# Shaping a Minibinder Against Peptide Deformylase

The surface of peptide deformylase covered by this 81-residue minibinder consists largely of loops, bordered by stretches of strand and helix. It offers exposed backbone groups alongside aromatic, aliphatic and charged side chains.

Target sequence: MAILNILEFPDPRLRTIAKPVEVVDDAVRQLIDDMFETMYEAPGIGLAATQVNVHKRIVVMDLSEDKSEPRVFINPEFEPLTEDMDQYQEGCLSVPGFYENVDRPQKVRIKALDRDGNPFEEVAEGLLAVCIQHECDHLNGKLFVDYLSTLKRDRIRKKLEKQHRQQA

Starting binder sequence: GVEELIERARSDDKREELRRLAEIAGRYLEEGREEEFREVAEYMLERFPRLLRIYASGGGAIELDKRFRKVIERLKEEYGI

Folding the sequences together gives this model.
Amino acid sequence: MAILNILEFPDPRLRTIAKPVEVVDDAVRQLIDDMFETMYEAPGIGLAATQVNVHKRIVVMDLSEDKSEPRVFINPEFEPLTEDMDQYQEGCLSVPGFYENVDRPQKVRIKALDRDGNPFEEVAEGLLAVCIQHECDHLNGKLFVDYLSTLKRDRIRKKLEKQHRQQA
Amino acid sequence: GVEELIERARSDDKREELRRLAEIAGRYLEEGREEEFREVAEYMLERFPRLLRIYASGGGAIELDKRFRKVIERLKEEYGI
């Protein structure tokens, strides 16, 4: 298993639209394993393949404290089940060090394939609902900073660009 | 005391338990009660090492309770998480 490189805003590769997985084979499962290791090491509760420069519609997630609830969503889709919105302070491995308020539907139906390619459906609320919407945005080239005011997004961009110059 | 508040914070919902503990720790910080803060903080770090590291790093799509922000920053400074 390998630790993958996580892309950071404003890297333009984060804006790539991911393509569906046509066959859930051992290569896809190996990628999923690498994504889990990367997510746990970072650390984070969710990771989309776009964030590691892989343009496949794959999301991994583990919301537990003890790594006991790994979740895999291949070709995920969701539909809001309510017009009611929740506001969460969102963070992202691709926007390190920043949390900002984002409004999202509080309840969604998820449809996806699991690690073995079997379809499943789940109604999500709370943190799972926020996380799946956040991660699906990555697959469409969208980041949580896109919901913020231009002023806040530019401040974040400038801070991260400065950090990247100092790391080089 | 601190032990009683920690016991009352327990919950089957681990994220709710962490939220309650951060509220307690945040109050101690606001009141300047550094020793009590450290007692709650060390309990939090022992019980929730993964979630606290995630909050400190800004990883994933994570709800960060606004009451947590000050506590997380203090944990980063004192405990290097």

All structures and outcomes here are computed predictions, with no experimental check. Each variant is built from and compared with the baseline, the best design up to that point.

## The binder's strand and helix 4

I62K is predicted to destabilize the complex severely. Ile62, on the binder's strand, only grazes target Ile45, Gln89 and Tyr99, yet with lysine there the binder cannot be placed reliably. Such light contacts explain little, though a long, charged side chain may be hard to accommodate.

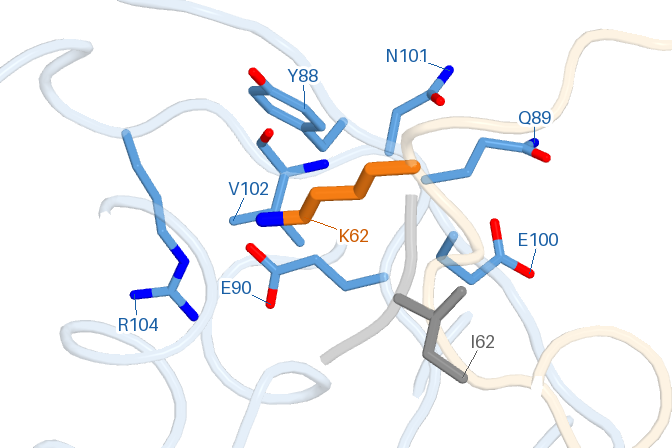
I62K overlaid on the baseline pose, with the old side chain gray, the new one orange, and target residues including Tyr88, Gln89 and Glu90 blue. Only one of the repeated predictions is pictured each time, with dashes for its possible hydrogen bonds; the text follows the consensus of the predictions, so the two can differ.

The calculation strongly disfavors R50V/E63L. Binder Arg50, in helix 4, lies against target Tyr40, Glu65 and Lys67 and hydrogen-bonds to the backbone of Gly44 and Asp62, while Glu63 on the binder's strand rests on target Tyr88. The variant has no dependable pose. Valine cannot make arginine's side-chain hydrogen bonds, but either mutation could contribute.

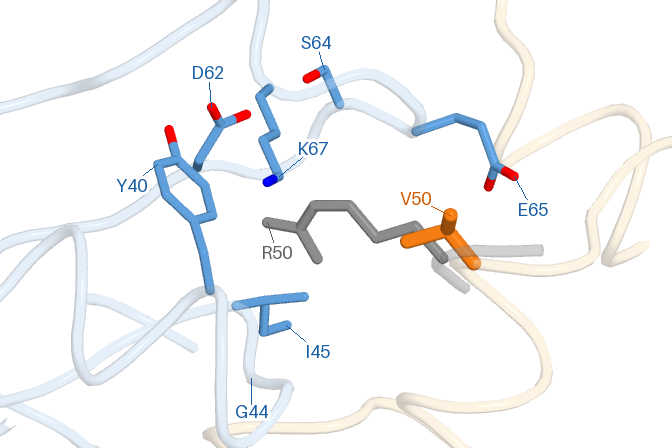
R50V with target Tyr40, Gly44, Asp62 and Glu65.

Y55L/L64A is predicted to stabilize the complex and becomes the baseline. In binder helix 4, Tyr55 only brushes target Tyr99, whereas Leu55 hydrogen-bonds to it through the backbone, as binder Gly60 now does too. In the loop after the binder's strand, Ala64 trades leucine's contact with target Tyr99 for packing and a backbone hydrogen bond with Gln87. Smaller side chains may let the main chains approach, although neither mutation can be credited alone.

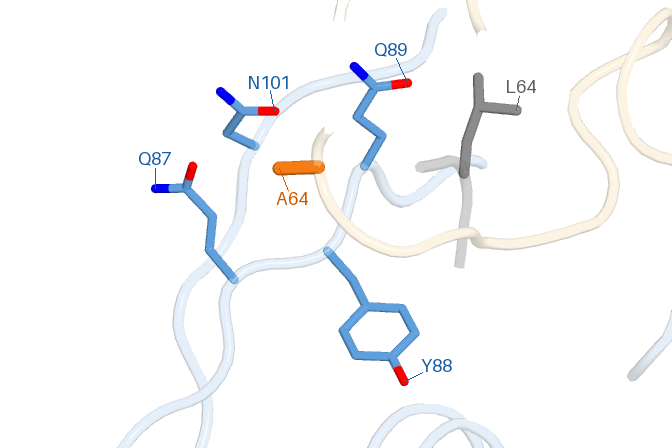
L64A, with the old binder overlaid on the new pose, beside target Gln87, Tyr88 and Gln89.

With R53M/D65Y, predicted binding weakens sharply. Binder Arg53 in helix 4 leans on target Pro43, and binder Asp65, in a loop, skims target Gln89. No reliable arrangement emerges for the variant, and these sparse contacts do not reveal which mutation is responsible.

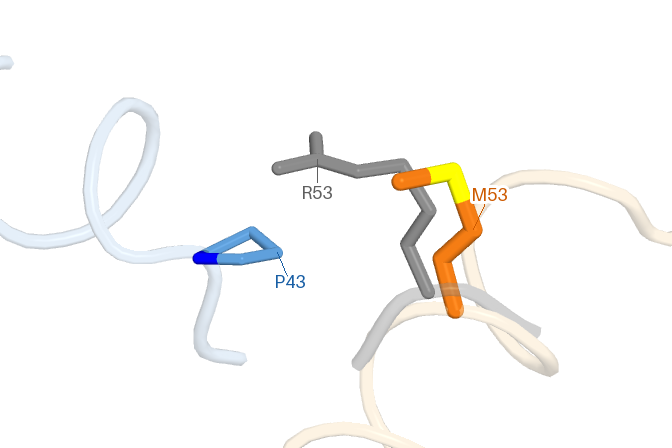
R53M beside target Pro43.

L51K/G59L is heavily disfavored by the calculation. Binder Leu51 in helix 4 touches target Glu65 and bonds to it through the backbone, while binder loop residue Gly59 pairs its backbone with target Ile45. The variant lacks a convincing bound position. Leucine may crowd a loop that relies on glycine's small size, though the new lysine could also be at fault.

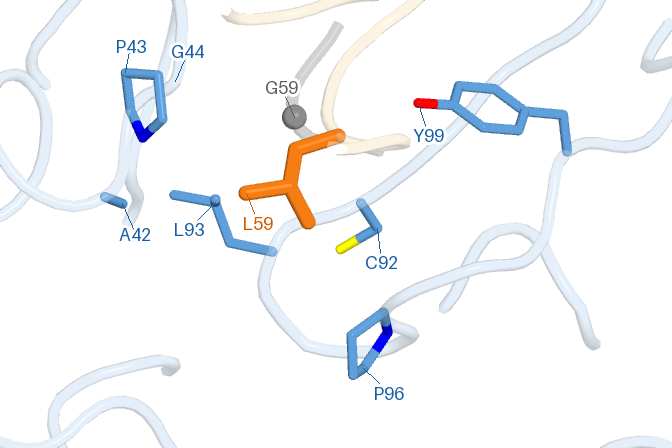
G59L among target Pro43, Gly44, Cys92 and Leu93.

## The target's Gln87 strand and Glu65 loop

A64Q is predicted to weaken binding. The binder's new glutamine hydrogen-bonds to target Gln87 and Asn101, but alanine's packing and backbone pairing with Gln87 disappear. Bonds from a flexible side chain seem to be a poor exchange for a close main-chain fit.

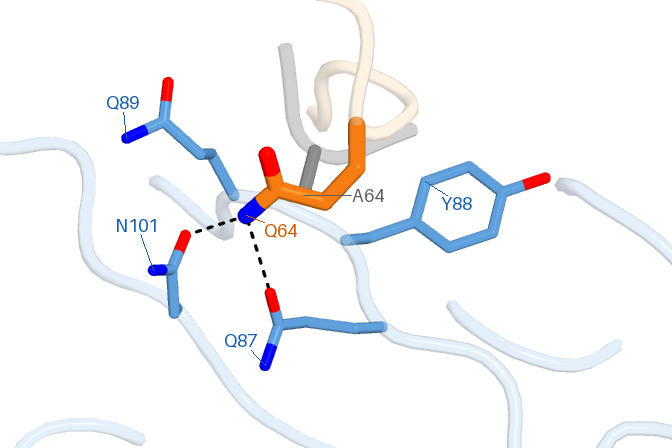
A64Q with target Gln87, Tyr88, Gln89 and Asn101.

R50Y/K66Y destabilizes the modelled complex. Binder Tyr50 lies against target Pro43, Glu65 and Lys67 but lacks arginine's hydrogen bonds to the backbone of Gly44, Asp62 and Ser64. Binder Phe48, Pro49 and Leu51 also lose interactions with target Glu65. Position 66, in binder helix 5, only grazes target Gln89 with either residue, so position 50 is the likelier cause. A new salt bridge from binder Arg69 to target Glu100 does not compensate.

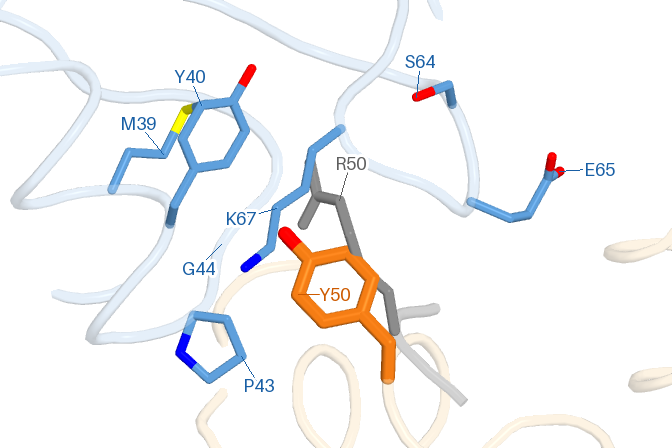
R50Y with target Tyr40, Pro43, Glu65 and Lys67.

The calculation favors L51F/E63P, and both mutations join the baseline. Binder Phe51 keeps leucine's interactions with target Glu65 and extends to Ser64. Binder Pro63 rests on target Tyr88, as glutamate does. Nearby, binder Ala61 gains contact with target Tyr88, and binder Ile62 with target Tyr99, while binder Pro49 and Arg50 ease away from target Glu65 and Lys67, respectively. The aromatic ring may cover the loop better and proline may stiffen the strand, but their effects are not separated.

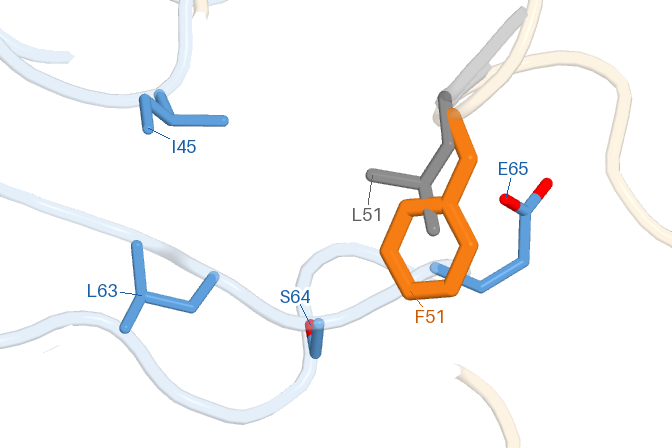
L51F beside target Ile45, Leu63, Ser64 and Glu65.

A large drop in predicted stability follows P49Y/F51Y. In binder helix 4, Tyr49 has no lasting target contact, where proline brushes Glu65. Binder Tyr51 still touches target Glu65 but loses its backbone bond there and its contact with Ser64. Hydrogen bonds from binder Arg50 to target Asp62 and binder Ile54 to target Tyr99 also vanish. Removing the proline or adding a hydroxyl at position 51 may shift the helix.

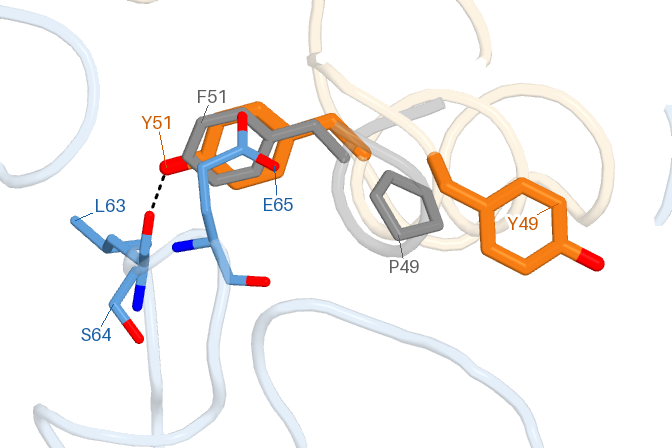
P49Y/F51Y with target Leu63, Ser64 and Glu65.

## Around the target's Gln89 and Ile45

I62S is predicted to strengthen binding and is carried into the baseline. Binder Ser62 retains the backbone pairing with target Gln89 and gives up contact with Tyr99, which binder Arg69 now meets. Binder Ser57 and Gly60 lose hydrogen bonds, so the contacts alone do not explain the gain. Taken with the lysine variant, the result suggests that this strand position suits a small, uncharged residue.

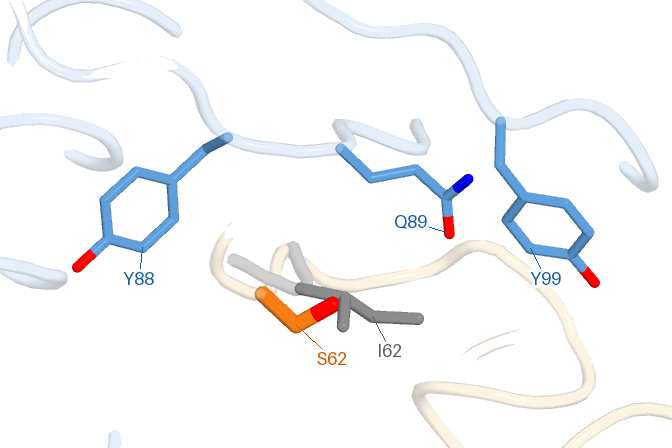
I62S beside target Tyr88, Gln89 and Tyr99.

R50D/I54Y greatly destabilizes the computed complex, leaving no trustworthy pose. Aspartate removes binder Arg50's reach and puts a negative charge near target Asp62 and Glu65. Tyrosine adds bulk where Ile54, in binder helix 4, fits against target Pro43, Gly44 and Ile45. Repulsion and crowding are both plausible causes.

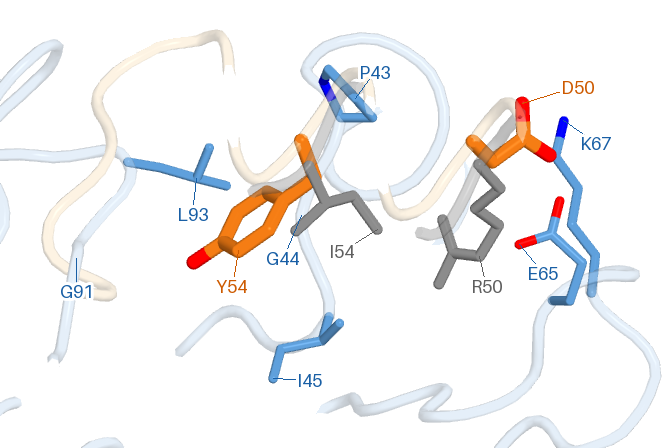
R50D/I54Y overlaid on the baseline pose, with target Pro43, Gly44, Ile45 and Glu65.

F51L/S62I, which restores two starting residues, is strongly disfavored by the calculation. Binder Leu51 keeps the interactions with target Ser64 and Glu65, and binder Ile62 keeps its backbone bond to target Gln89 while regaining Tyr99. These contacts do not account for the loss, although it agrees with the earlier results at both positions.

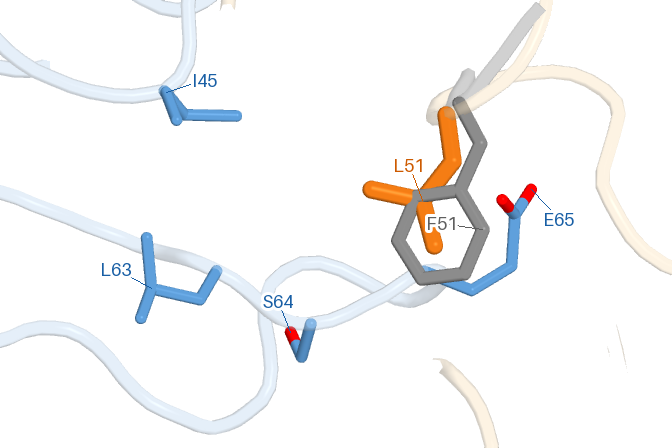
F51L with target Ile45, Leu63, Ser64 and Glu65.

Binding is predicted to weaken with S57Y/A61R. In binder helix 4, Tyr57 replaces serine's glancing contacts with packing against target Ala42, Pro43 and Leu93 and a backbone bond to Gly97. On the binder's strand, Ala61 simply touches target Glu90, whereas Arg61 also reaches target Ile45, Val130 and Cys131, hydrogen-bonds to Gly91 and His134, and forms a salt bridge with Glu135. More contacts need not be better: crowding, or stripping water from a charge, may cost more than they return.

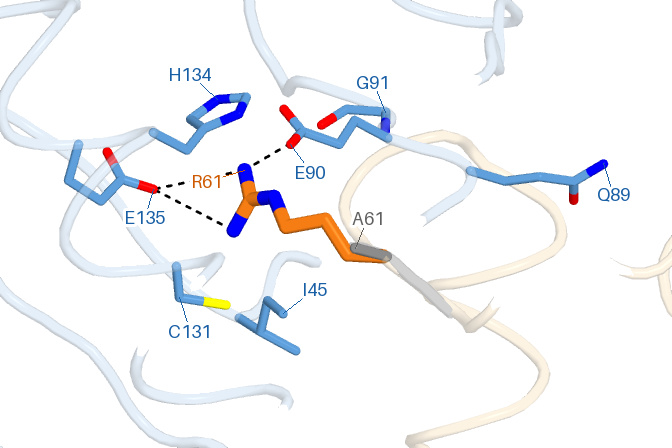
A61R among target Ile45, Glu90, His134 and Glu135.

## Binder helix 2 and the surface near target Leu127

I24V leaves predicted stability essentially unchanged, and the baseline keeps isoleucine. Neither residue makes a persistent target contact from this site in binder helix 2, consistent with a conservative change away from the interface.

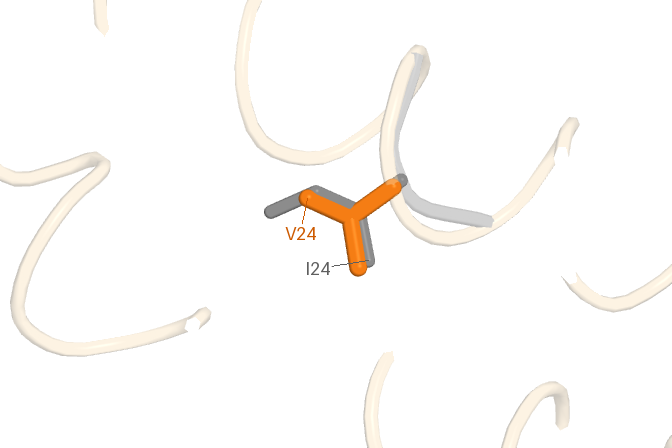
I24V, with no target residue near enough to be drawn.

R15D/R50M is predicted to weaken binding greatly. In binder helix 2, Asp15 still touches target Leu127 but loses arginine's hydrogen bond to the Leu63 backbone, which binder Lys14 takes over. Binder Met50 holds on to target Glu65 but loses Tyr40 and the bonds to Gly44, Asp62 and Ser64. Binder Phe48 and Phe51 also stop packing against target Glu65. Length alone seems unable to replace arginine, though R15D may share the blame.

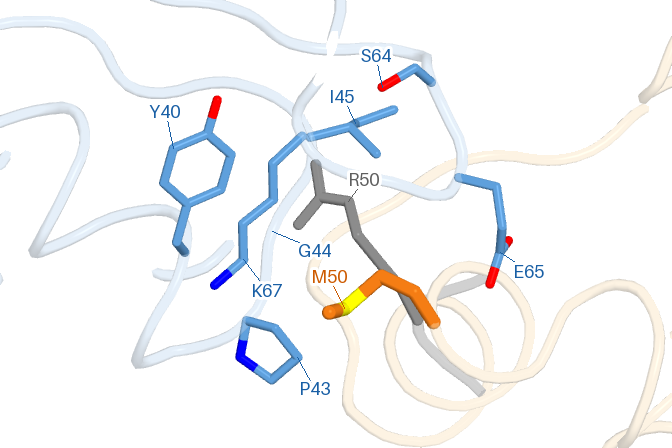
R50M with target Tyr40, Gly44, Ser64 and Glu65.

The calculation heavily disfavors R50N and finds no well-defined bound arrangement. This single mutation isolates the importance of binder Arg50. Asparagine can donate hydrogen bonds, but it is uncharged and probably too short to bridge the target backbone at Gly44, Asp62 and Ser64.

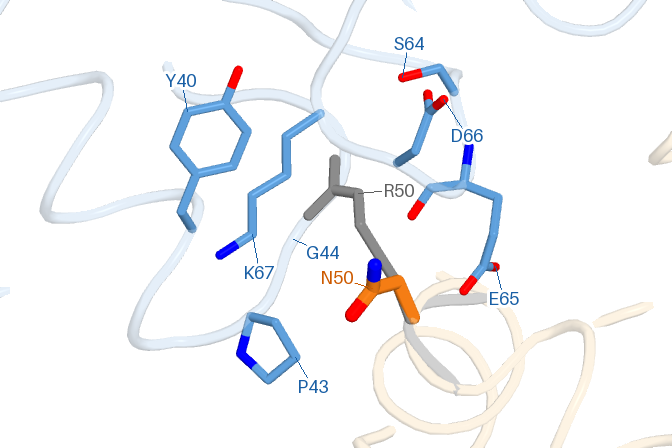
R50N overlaid on the baseline pose, beside target Tyr40, Gly44, Ser64 and Glu65.

F51L/A61Y is predicted to destabilize the complex severely. Binder Leu51 retains target Glu65 but loses Ser64. Binder Tyr61 extends beyond target Glu90 to Ile45, Leu127, Val130 and Cys131 and hydrogen-bonds to His134. Meanwhile, binder Pro63 leaves target Tyr88, and binder Ala64 loses its backbone bond to target Gln87. The large ring may pry the strands apart, but its effect cannot be separated from that of F51L.

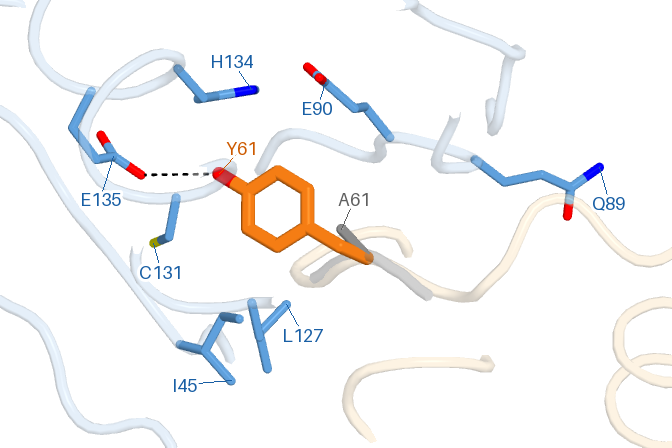
A61Y among target Ile45, Glu90, Leu127 and His134.

## The interface as a whole

The best design carries L51F/Y55L/I62S/E63P/L64A, and the calculation strongly favors it over the start.

Final binder sequence: GVEELIERARSDDKREELRRLAEIAGRYLEEGREEEFREVAEYMLERFPRFLRILASGGGASPADKRFRKVIERLKEEYGI

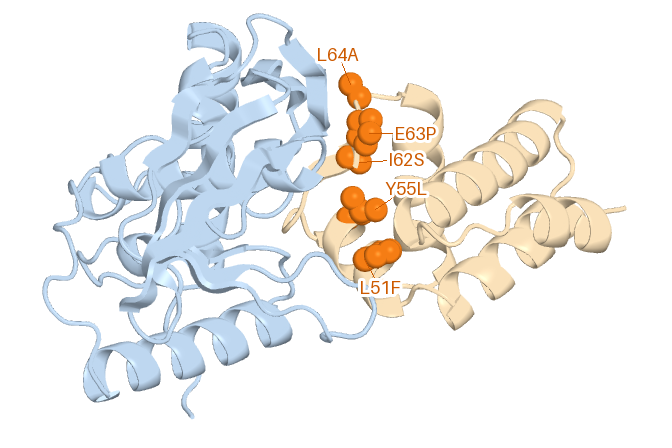
The final complex, with the target pale blue, the binder pale orange and the side chains that differ from the start as orange spheres.

The predictions favor a binder that holds the target's loops with side chains and follows its strand with backbone hydrogen bonds. On the loops, binder Arg50 supplies a long, positive hydrogen-bond donor to target Gly44, Asp62 and Ser64, and every variant replacing it fares worse. Binder Phe51 lays a nonpolar ring against target Ser64 and Glu65, and binder Arg53 and the hydrophobic Ile54 cover the target's Pro43 region. At the flanks, binder Arg15 meets target Leu63 and Leu127, and binder Arg69 meets target Gln89 and Tyr99.

Where the backbones meet, the predictions favor compact residues. Binder Gly58, Gly59 and Gly60 pair with target Cys92, Ile45 and Gly91, while binder Ala61, Ser62, Pro63 and Ala64 run along the target from Glu90 to Gln87. The calculations argue against lysine at binder position 62 and glutamine at 64 and, less directly because the mutations are paired, against bulky residues at 59 and 61. Extra side-chain contacts are generally a poor trade when they cost hydrogen bonds to the target's backbone.